Shaping a minibinder against a sulfotransferase

The starting design is a 90-residue minibinder that lays its first and third helices against a mostly helical surface of its target, a sulfotransferase from Alphaproteobacteria.

Target sequence: MSTSPNCSWHRPKRGLRSRSPDRKDASMTTILYILGSTRSGTSALRNAIAGTRYKGYGEGHLVPILSEIIASVRRNGQSGIGANIPGNGLSSLKPDDLIKTLFAGYEAYLADQLKATHIVDKTPTIAPIFAAPDLAAYHSKAKFIHCSRRHLDNIQSKVKKFPDKSLENHAREWTDCHQAWFAARNTLEAQGQDFLEINFYEMAADPAGAAKKIGDYLELDDAEITYVESYLLSQRPQANKDRDLTQFLKLSELPWDDADKRRFVEITSHVGSTLGYGLEHYFQA

Starting binder sequence: MSRRRFLRSLDLFLDFLKDRFRLSDDEADDFADDLADEFADEVDERELLQFQLGFMYGVYTGNFRGYADQFGRNPRLYFRFVRFVLRFVR

Folding the sequences together gives this model.
């Protein structure tokens, strides 16, 4: 990869534009970010997509590194010796062009390591949700699928999977991730970046419909869509195979003590209601 | 909000600070007490959680103002919170 130096390290104040090196080579890497709170179906979705033209690792955990690079460039580009003294590196280059150049190198490295032009990254933490607008701005081509799951079901699964963390902290994590997504989604829409929202029940109750939505968004061919559908069907838990939307968890029927139930409601209900979920009904009536 | 509730609401945030700024458990506990002394009587739990989200966003992206619109009527208190935490971890 060869990039010409850009002339400014700080954000342009007004009207100054240096010519960037031409980055319009025919080869383009597409990176899909699967977003969502843990226990929301992100693993099943990642595994289904990784059987298509998309390739990726089980979990990436690389986005926090990208975010630190972005934050570092911005921090040093807004202040400090490099930005404040004419003739220094940060005062002479354009921060956004530097970040795009680093992202292009990251894309090329992953594409080579995975032997693919379509990459899927699942990092089921809040960090890639926070980063999504920047990922959209700096990658050559980014796609985003956000997975959601009803608060009661997600947090019950978290309590079972991660018993070292309190119910209260699991509830906060679910709530925080969704609040972060609402903010990120607003910014992505303002940027003109498309994304797909899919919930756990779409994948479980209608694998064919879910596979079509995913395939249309990712521009998959019919064989790939059939694979995604077949994978989603095969991943229905055997214990959940007979579980339908009329047989669902109710807060009143859970074996949590009353204090835990109250804290769960206090923490999650605003977001749960915004998403249309109930606690004694699956969806709010 | 009560001091006990305030301190419990910091659990995930203190884990974040320890990981990102390499604080010891003792340093994090001492800072939690300092945070409670400064803010427990000025915020409710929803505000506190929003401030924590805004700070984490700022650390990850370099933009501490990016979540300001999400905090409603209390952006001055949010930026006091951000400056208080940054002064401790820097």
């Amino acid at each position: 990869m060869s990039t010409s130096p850009n002339c400014s390290w700080h954000r342009p104040k007004r009207g100054l534009r240096s010519r960037s090196p031409d980055r319009k080579d025919a080869s383009m890497t597409t990176i899909l970010y699967i977003l969502g709170s843990t226990r929301s179906g992100t693993s099943a979705l990642r595994n289904a997509i990784a059987g298509t033209r998309y390739k990726g690792y089980g979990e990436g955990h690389l986005v926090p590194i990208l975010s630190e690079i972005i934050a570092s460039v911005r921090r040093n580009g807004q202040s400090g010796i490099g930005a404040n003294i004419p003739g220094n590196g940060l005062s002479s280059l354009k921060p956004d062009d530097l970040i795009k150049t680093l992202f292009a190198g990251y894309e090329a490295y992953l594409a080579d390591q995975l032997k693919a032009t379509h990459i899927v990254d699942k990092t089921p933490t809040i960090a890639p949700i926070f980063a999504a607008p920047d990922l959209a701005a700096y990658h050559s081509k980014a796609k985003f699928i956000h997975c959601s799951r009803r608060h009661l079901d997600n947090i019950q699964s978290k309590v079972k999977k991660f018993p070292d963390k309190s119910l209260e902290n699991h509830a906060r994590e679910w709530t925080d991730c969704h609040q972060a997504w609402f903010a990120a989604r607003n910014t992505l829409e303002a940027q003109g970046q498309d994304f797909l929202e899919i919930n756990f029940y779409e994948m479980a109750a209608d694998p064919a419909g879910a596979a079509k939505k995913i395939g249309d968004y990712l521009e998959l061919d019919d064989a790939e869509i059939t694979y995604v559908e077949s994978y989603l069907l095969s991943q229905r838990p055997q214990a959940n195979k007979d579980r339908d939307l009329t047989q669902f968890l109710k807060l009143s029927e859970l074996p949590w003590d009353d204090a835990d139930k109250r804290r769960f409601v206090e923490i999650t209900s605003h977001v749960g209601s915004t998403l249309g979920y109930g606690l004694e009904h699956y969806f709010q009536a | 909000m009560s001091r006990r509730r305030f301190l419990r609401s910091l659990d995930l945030f203190l884990d974040f600070l320890k990981d990102r700024f390499r604080l010891s458990d003792d340093e994090a506990d001492d800072f939690a007490d300092d945070l409670a002394d400064e803010f427990a009587d000025e915020v409710d739990e929803r505000e506190l959680l929003q401030f924590q989200l805004g700070f984490m966003y700022g650390v990850y992206t370099g933009n501490f103002r990016g979540y300001a619109d999400q905090f409603g009527r209390n952006p001055r208190l949010y930026f006091r919170f951000v400056r208080f935490v940054l002064r401790f971890v820097r």

On binder helix 1, R5, R8 and R20 form salt bridges with target E266, E168 and E68, respectively, and L12 rests on target N169. On helix 3, E45 pairs with target R172 and R263, while L53, M56, Y57 and Y60 gather around target F130, joined by the binder's loop residue Y67.

All structures and effects described here come from computation, not experiment. Each variant is built on the best design so far, the baseline, and compared with it.

What happens with Q to H at position 70, in a binder loop?

Result: Predicted affinity is essentially unchanged. Glutamine only grazes target A183, whereas histidine settles against it, but the closer contact brings no clear benefit. The baseline keeps Q70.

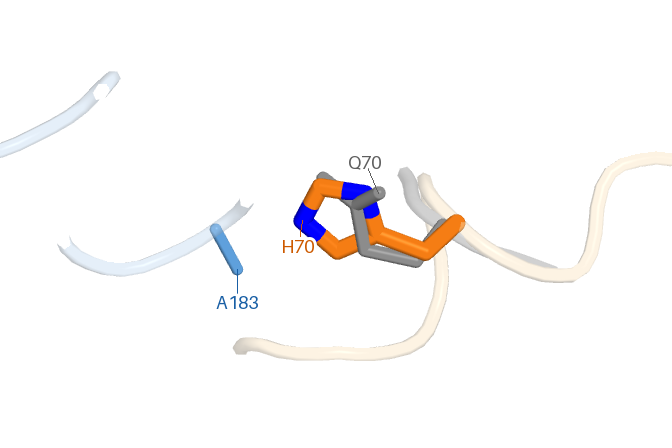
Q to H at position 70 beside target A183, with the old side chain gray, the new one orange and the target blue. Here and below, any dashes link polar atoms that lie close in one sampled model; some don't hold up in repeat predictions, and the text doesn't count them.

How does Y to L at position 60, in binder helix 3, fare?

Result: The variant comes out behind in the prediction and is set aside. Tyrosine lies against target S67, A127 and F130. The leucine variant cannot be placed reliably, so contacts offer no explanation.

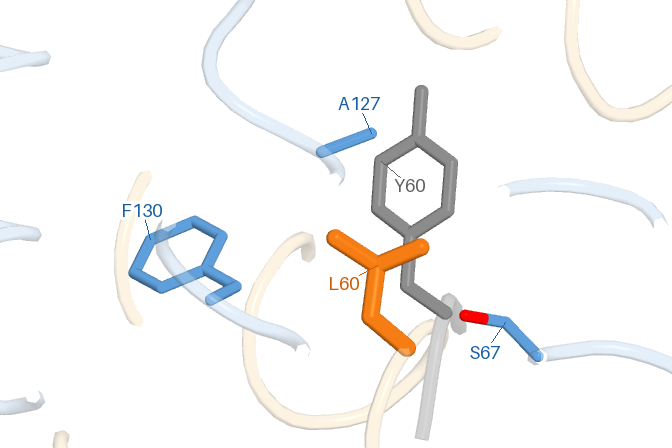
Y to L at position 60, with target S67, A127 and F130.

What about L to Y at position 12, in binder helix 1?

Result: Predicted affinity rises sharply, and Y12 joins the baseline. Leucine touches target N169, while tyrosine also reaches R172 and E173. A broad ring with a polar tip probably suits this charged patch better than a purely hydrocarbon side chain. Elsewhere, binder T61 gains contact with target F130, and binder S9 and T61 lose backbone hydrogen bonds to target R172 and R74.

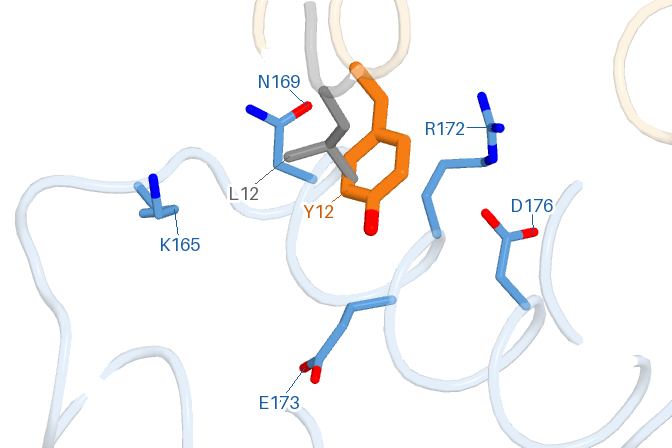
L to Y at position 12, with target K165, N169, R172, E173 and D176.

What does Y to V at binder position 60 do?

Result: The modelled interface improves greatly, and V60 is carried forward. Valine keeps tyrosine's contacts with target A127 and F130 and adds A131. Over on helix 1, binder D11 gains hydrogen bonds to target S166 and N169. The compact side chain may fit this hydrophobic spot closely enough to let the whole binder seat better.

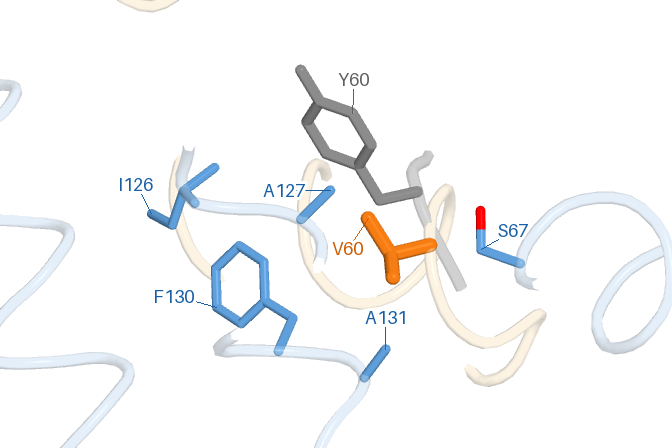
Y to V at position 60, with target S67, I126, A127, F130 and A131.

What if L to K at position 7, in binder helix 1, comes with L to Q at position 49, in helix 3?

Result: The pair comes out ahead in the prediction, and both mutations enter the baseline. Position 7 has no lasting contact with the target before or after. Position 49 trades packing against target R172 for a hydrogen bond to D176, and binder M56 gains contact with target I126. An amide is a natural partner for aspartate, but the gain cannot be assigned to either mutation alone.

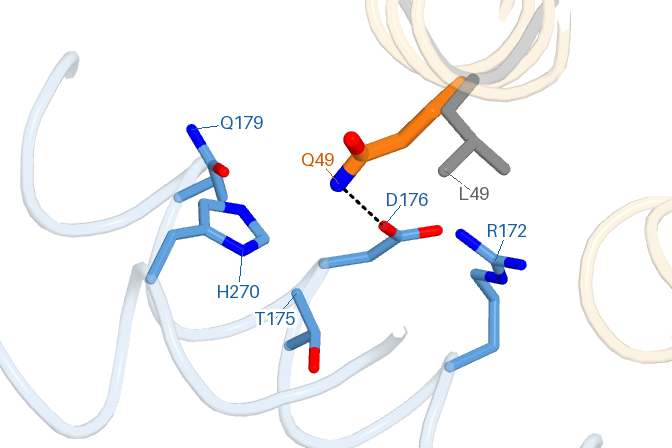
L to Q at position 49, with target R172, T175, D176, Q179 and H270.

How does the binder respond to Y to G at position 12 together with R to E at position 73, in a loop?

Result: Predicted affinity falls steeply, so neither is kept. In the baseline, Y12 lies across target R172, E173 and D176, whereas glycine only brushes N169. Binder D11 and D15 lose hydrogen bonds to target S166 and N169, and binder F16 leaves target I126. Position 73 has no stable target contact in either form, making the missing ring the likelier cause, though the charge reversal could contribute.

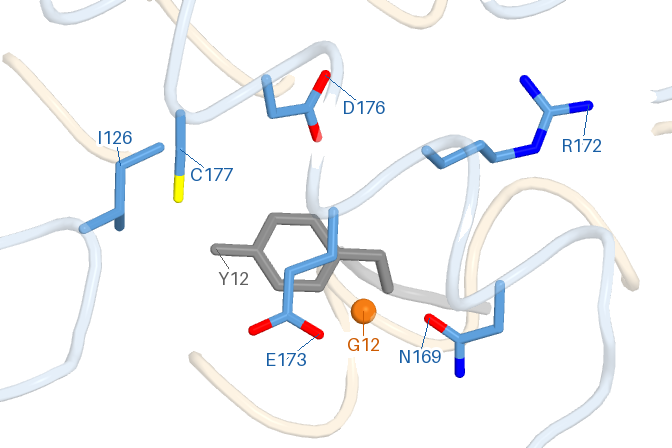
Y to G at position 12, with target N169, R172, E173 and D176.

What follows from L to V at position 53, in binder helix 3?

Result: The modelled interface deteriorates, and L53 stays. Leucine reaches target D176 and Q179. Valine contacts F130 instead, and binder M56 loses target I126. The shorter side chain seems unable to span the same gap.

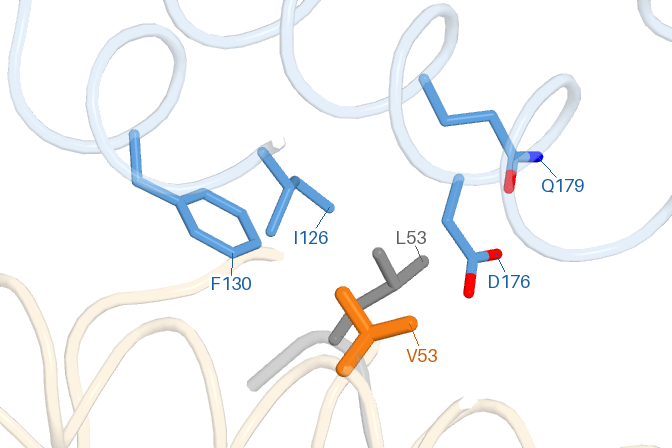
L to V at position 53, with target I126, F130, D176 and Q179.

What comes of pairing Q to D at position 50 with V to Y at position 60, both in binder helix 3?

Result: This variant comes out far behind in the prediction and is dropped. Q50 has no regular target partner, and aspartate only skims target Q179. Tyrosine gives up valine's contact with target A131. Binder Q52 gains a hydrogen bond to target R172, but binder D11 loses target S166 and N169, and Y12 loses target D176. The bulky ring may shift the binder, although this pair cannot separate the two mutations.

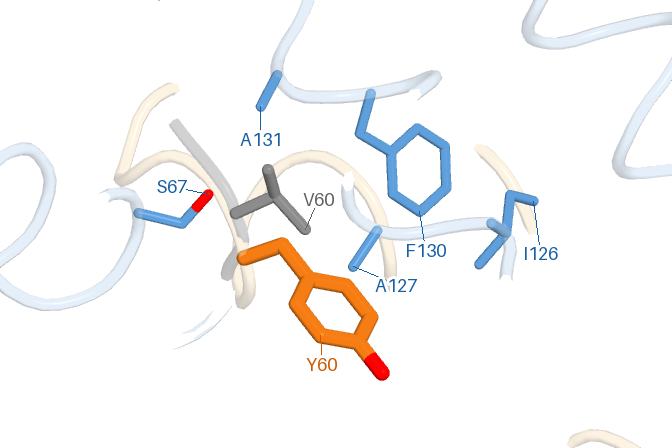
V to Y at position 60, with target S67, I126, A127, F130 and A131.

And T to G at position 61, in binder helix 3?

Result: Predicted affinity falls a long way, and the baseline retains T61. Both residues make a backbone hydrogen bond to target R74, so the contacts do not explain the loss. Glycine's flexibility might weaken the helix.

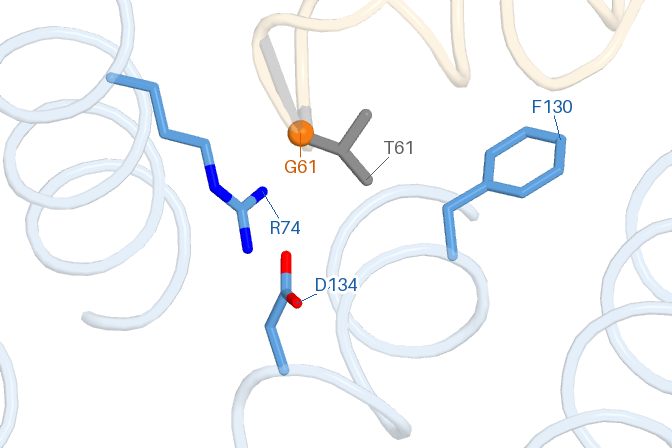
T to G at position 61, with target R74, F130 and D134.

Where does Y to W at position 57, in binder helix 3, lead?

Result: The modelled interface deteriorates badly, so Y57 remains. Tryptophan keeps the contact with target F130 and adds A183 and A184, but binder Y67 loses its hold on F130. The larger ring may crowd out that neighbour, a reminder that extra contacts at one position can carry a cost at another.

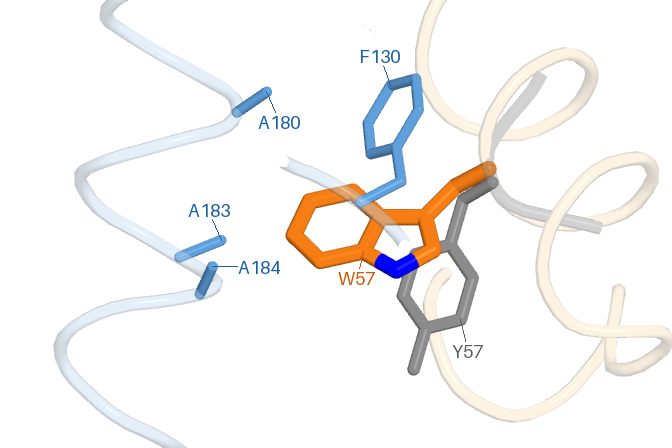
Y to W at position 57, with target F130, A180, A183 and A184.

What happens when Y to Q at position 12 accompanies E to Q at position 45, in binder helix 3?

Result: There is a large fall in predicted affinity, and the baseline stands. Q12 touches target E173 but misses tyrosine's other partners, R172 and D176. E45 forms salt bridges with target R172 and R263, while neutral Q45 merely grazes R172. Lost packing and lost charge pairing could both matter, in unknown shares.

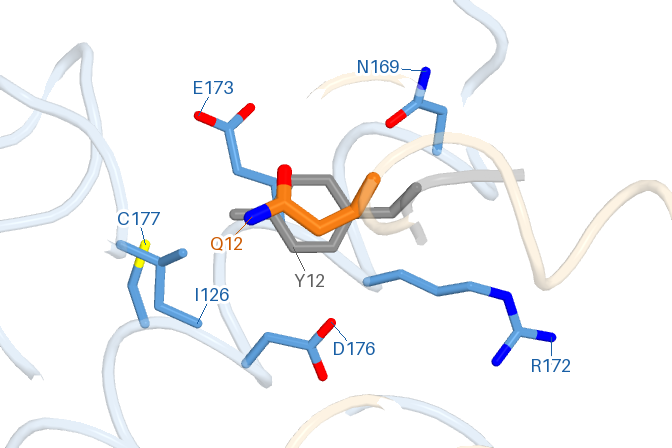
Y to Q at position 12, with target N169, R172, E173 and D176.

How does L to I at binder position 53 compare?

Result: Isoleucine comes out behind in the prediction and is not adopted. It keeps target D176 but exchanges Q179 for F130, and binder M56 again loses target I126. Isoleucine and valine both branch next to the backbone, which suggests that leucine's shape matters here, beyond its size.

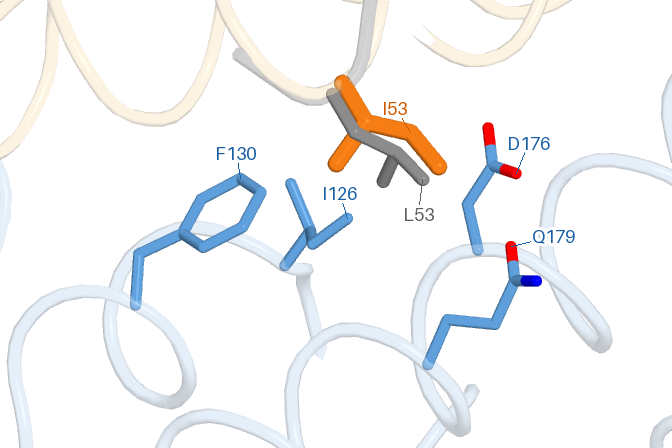
L to I at position 53, with target I126, F130, D176 and Q179.

What does V to Y at binder position 60 do by itself?

Result: Predicted affinity falls sharply, and V60 stays. As in the earlier pair, position 60 loses target A131, binder D11 loses target S166 and N169, and binder Y12 loses target D176. Tyrosine therefore produces these changes without D50. Its bulk on helix 3 appears to disturb the seating of helix 1.

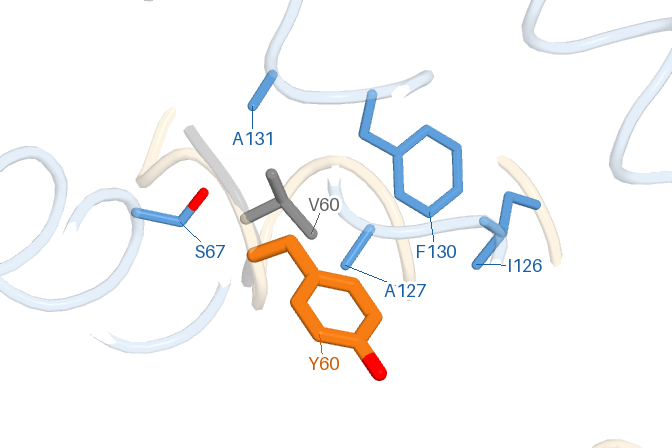
V to Y at position 60, among target S67, I126, A127, F130 and A131.

What about S to R at position 9, in binder helix 1?

Result: The modelled interface deteriorates, leaving S9 in place. Serine makes only glancing contact with target E168, R172 and R263. Arginine forms salt bridges with target E168 and E266 and leans on I267, but binder E45 loses its bridge to target R263. Disrupting that existing pair may outweigh the new ones.

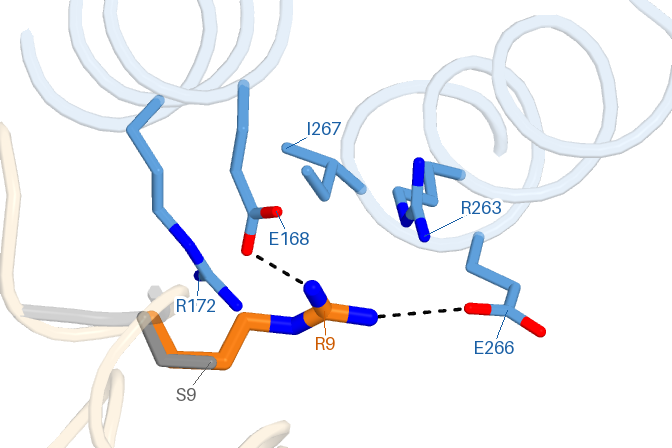
S to R at position 9, with target E168, R172, R263, E266 and I267.

How does Y to K at binder position 57 turn out?

Result: The variant lands far behind in the prediction and is discarded. Lysine still touches target F130, but binder Y67 loses F130 and binder M56 loses target I126. Taken with the tryptophan variant, this suggests that a ring of tyrosine's size helps organize the hydrophobic cluster.

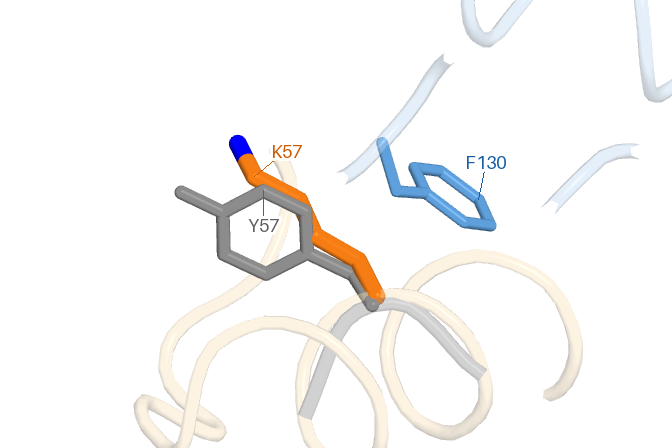
Y to K at position 57, with target F130.

What is the effect of Q to M at binder position 49?

Result: Predicted affinity falls, and Q49 is retained. Like the original leucine, methionine rests against target R172 without a hydrogen bond to D176, and binder M56 loses target I126. Binder S9 regains a backbone hydrogen bond to target R172, apparently too little to compensate. The site seems to prefer a polar amide.

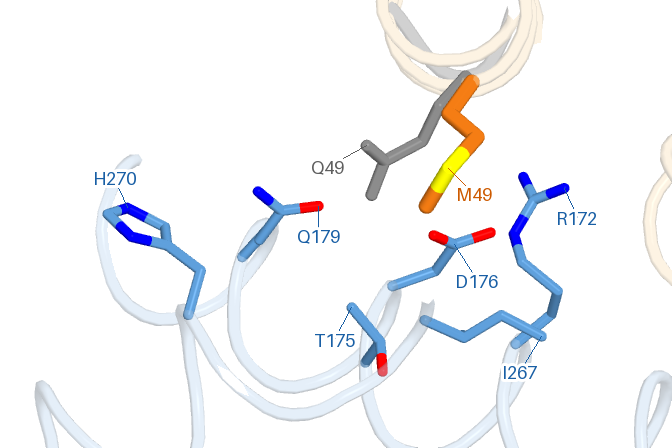
Q to M at position 49, with target R172, T175, D176, Q179, I267 and H270.

What happens with Y to L at binder position 12?

Result: The modelled interface deteriorates severely, so Y12 stays. Leucine touches target N169, R172 and E173 but misses D176, which tyrosine reaches. Binder D11 and D15 also lose their hydrogen bonds to target S166 and N169. Tyrosine probably both covers this patch and positions its polar neighbours.

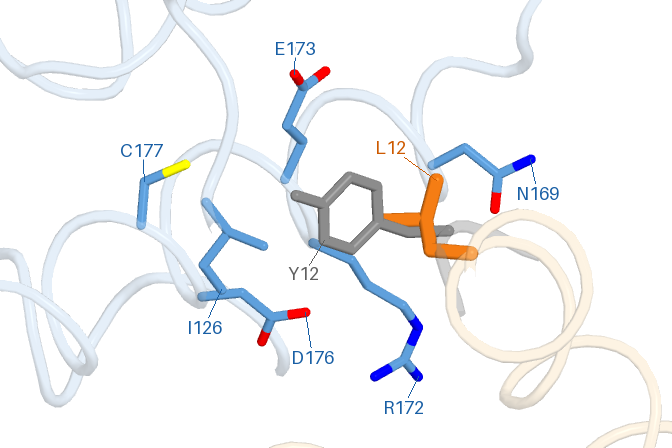
Y to L at position 12, with target N169, R172, E173 and D176.

The best design overall carries L to K at position 7, L to Y at position 12, L to Q at position 49 and Y to V at position 60. It comes out far ahead of the start in the prediction, and its interface is modelled with confidence.

Final binder sequence: MSRRRFKRSLDYFLDFLKDRFRLSDDEADDFADDLADEFADEVDERELQQFQLGFMYGVVTGNFRGYADQFGRNPRLYFRFVRFVLRFVR

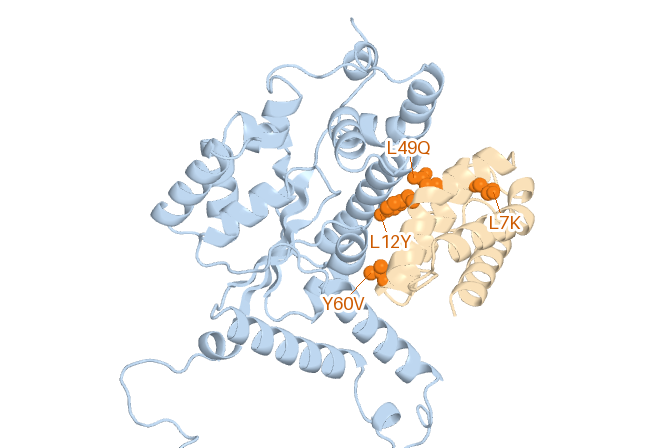
The final complex, with the target pale blue, the binder pale orange and the side chains that differ from the start as orange spheres.

For this target, the predictions favor a closely fitted hydrophobic cluster around target F130. That means a compact valine at binder position 60, against target A127 and A131, and tyrosine at 57, alongside binder M56 and Y67. Nearby, they prefer leucine at 53, reaching target D176 and Q179, and threonine over glycine at 61.

On the polar part of the site, they favor tyrosine at binder position 12, across target R172, E173 and D176, with binder D11 and D15 hydrogen bonding to target S166 and N169. Glutamine at 49 suits target D176. Glutamate at 45, paired with target R172 and R263, looks worth keeping, though it is never changed alone.

The predictions argue against tyrosine at 60, where leucine also fares poorly, and against tryptophan or lysine at 57, valine or isoleucine at 53, methionine at 49, arginine at 9 and removing the ring at 12. Across the site, they tend to favor side chains that fit while leaving their neighbours' contacts intact.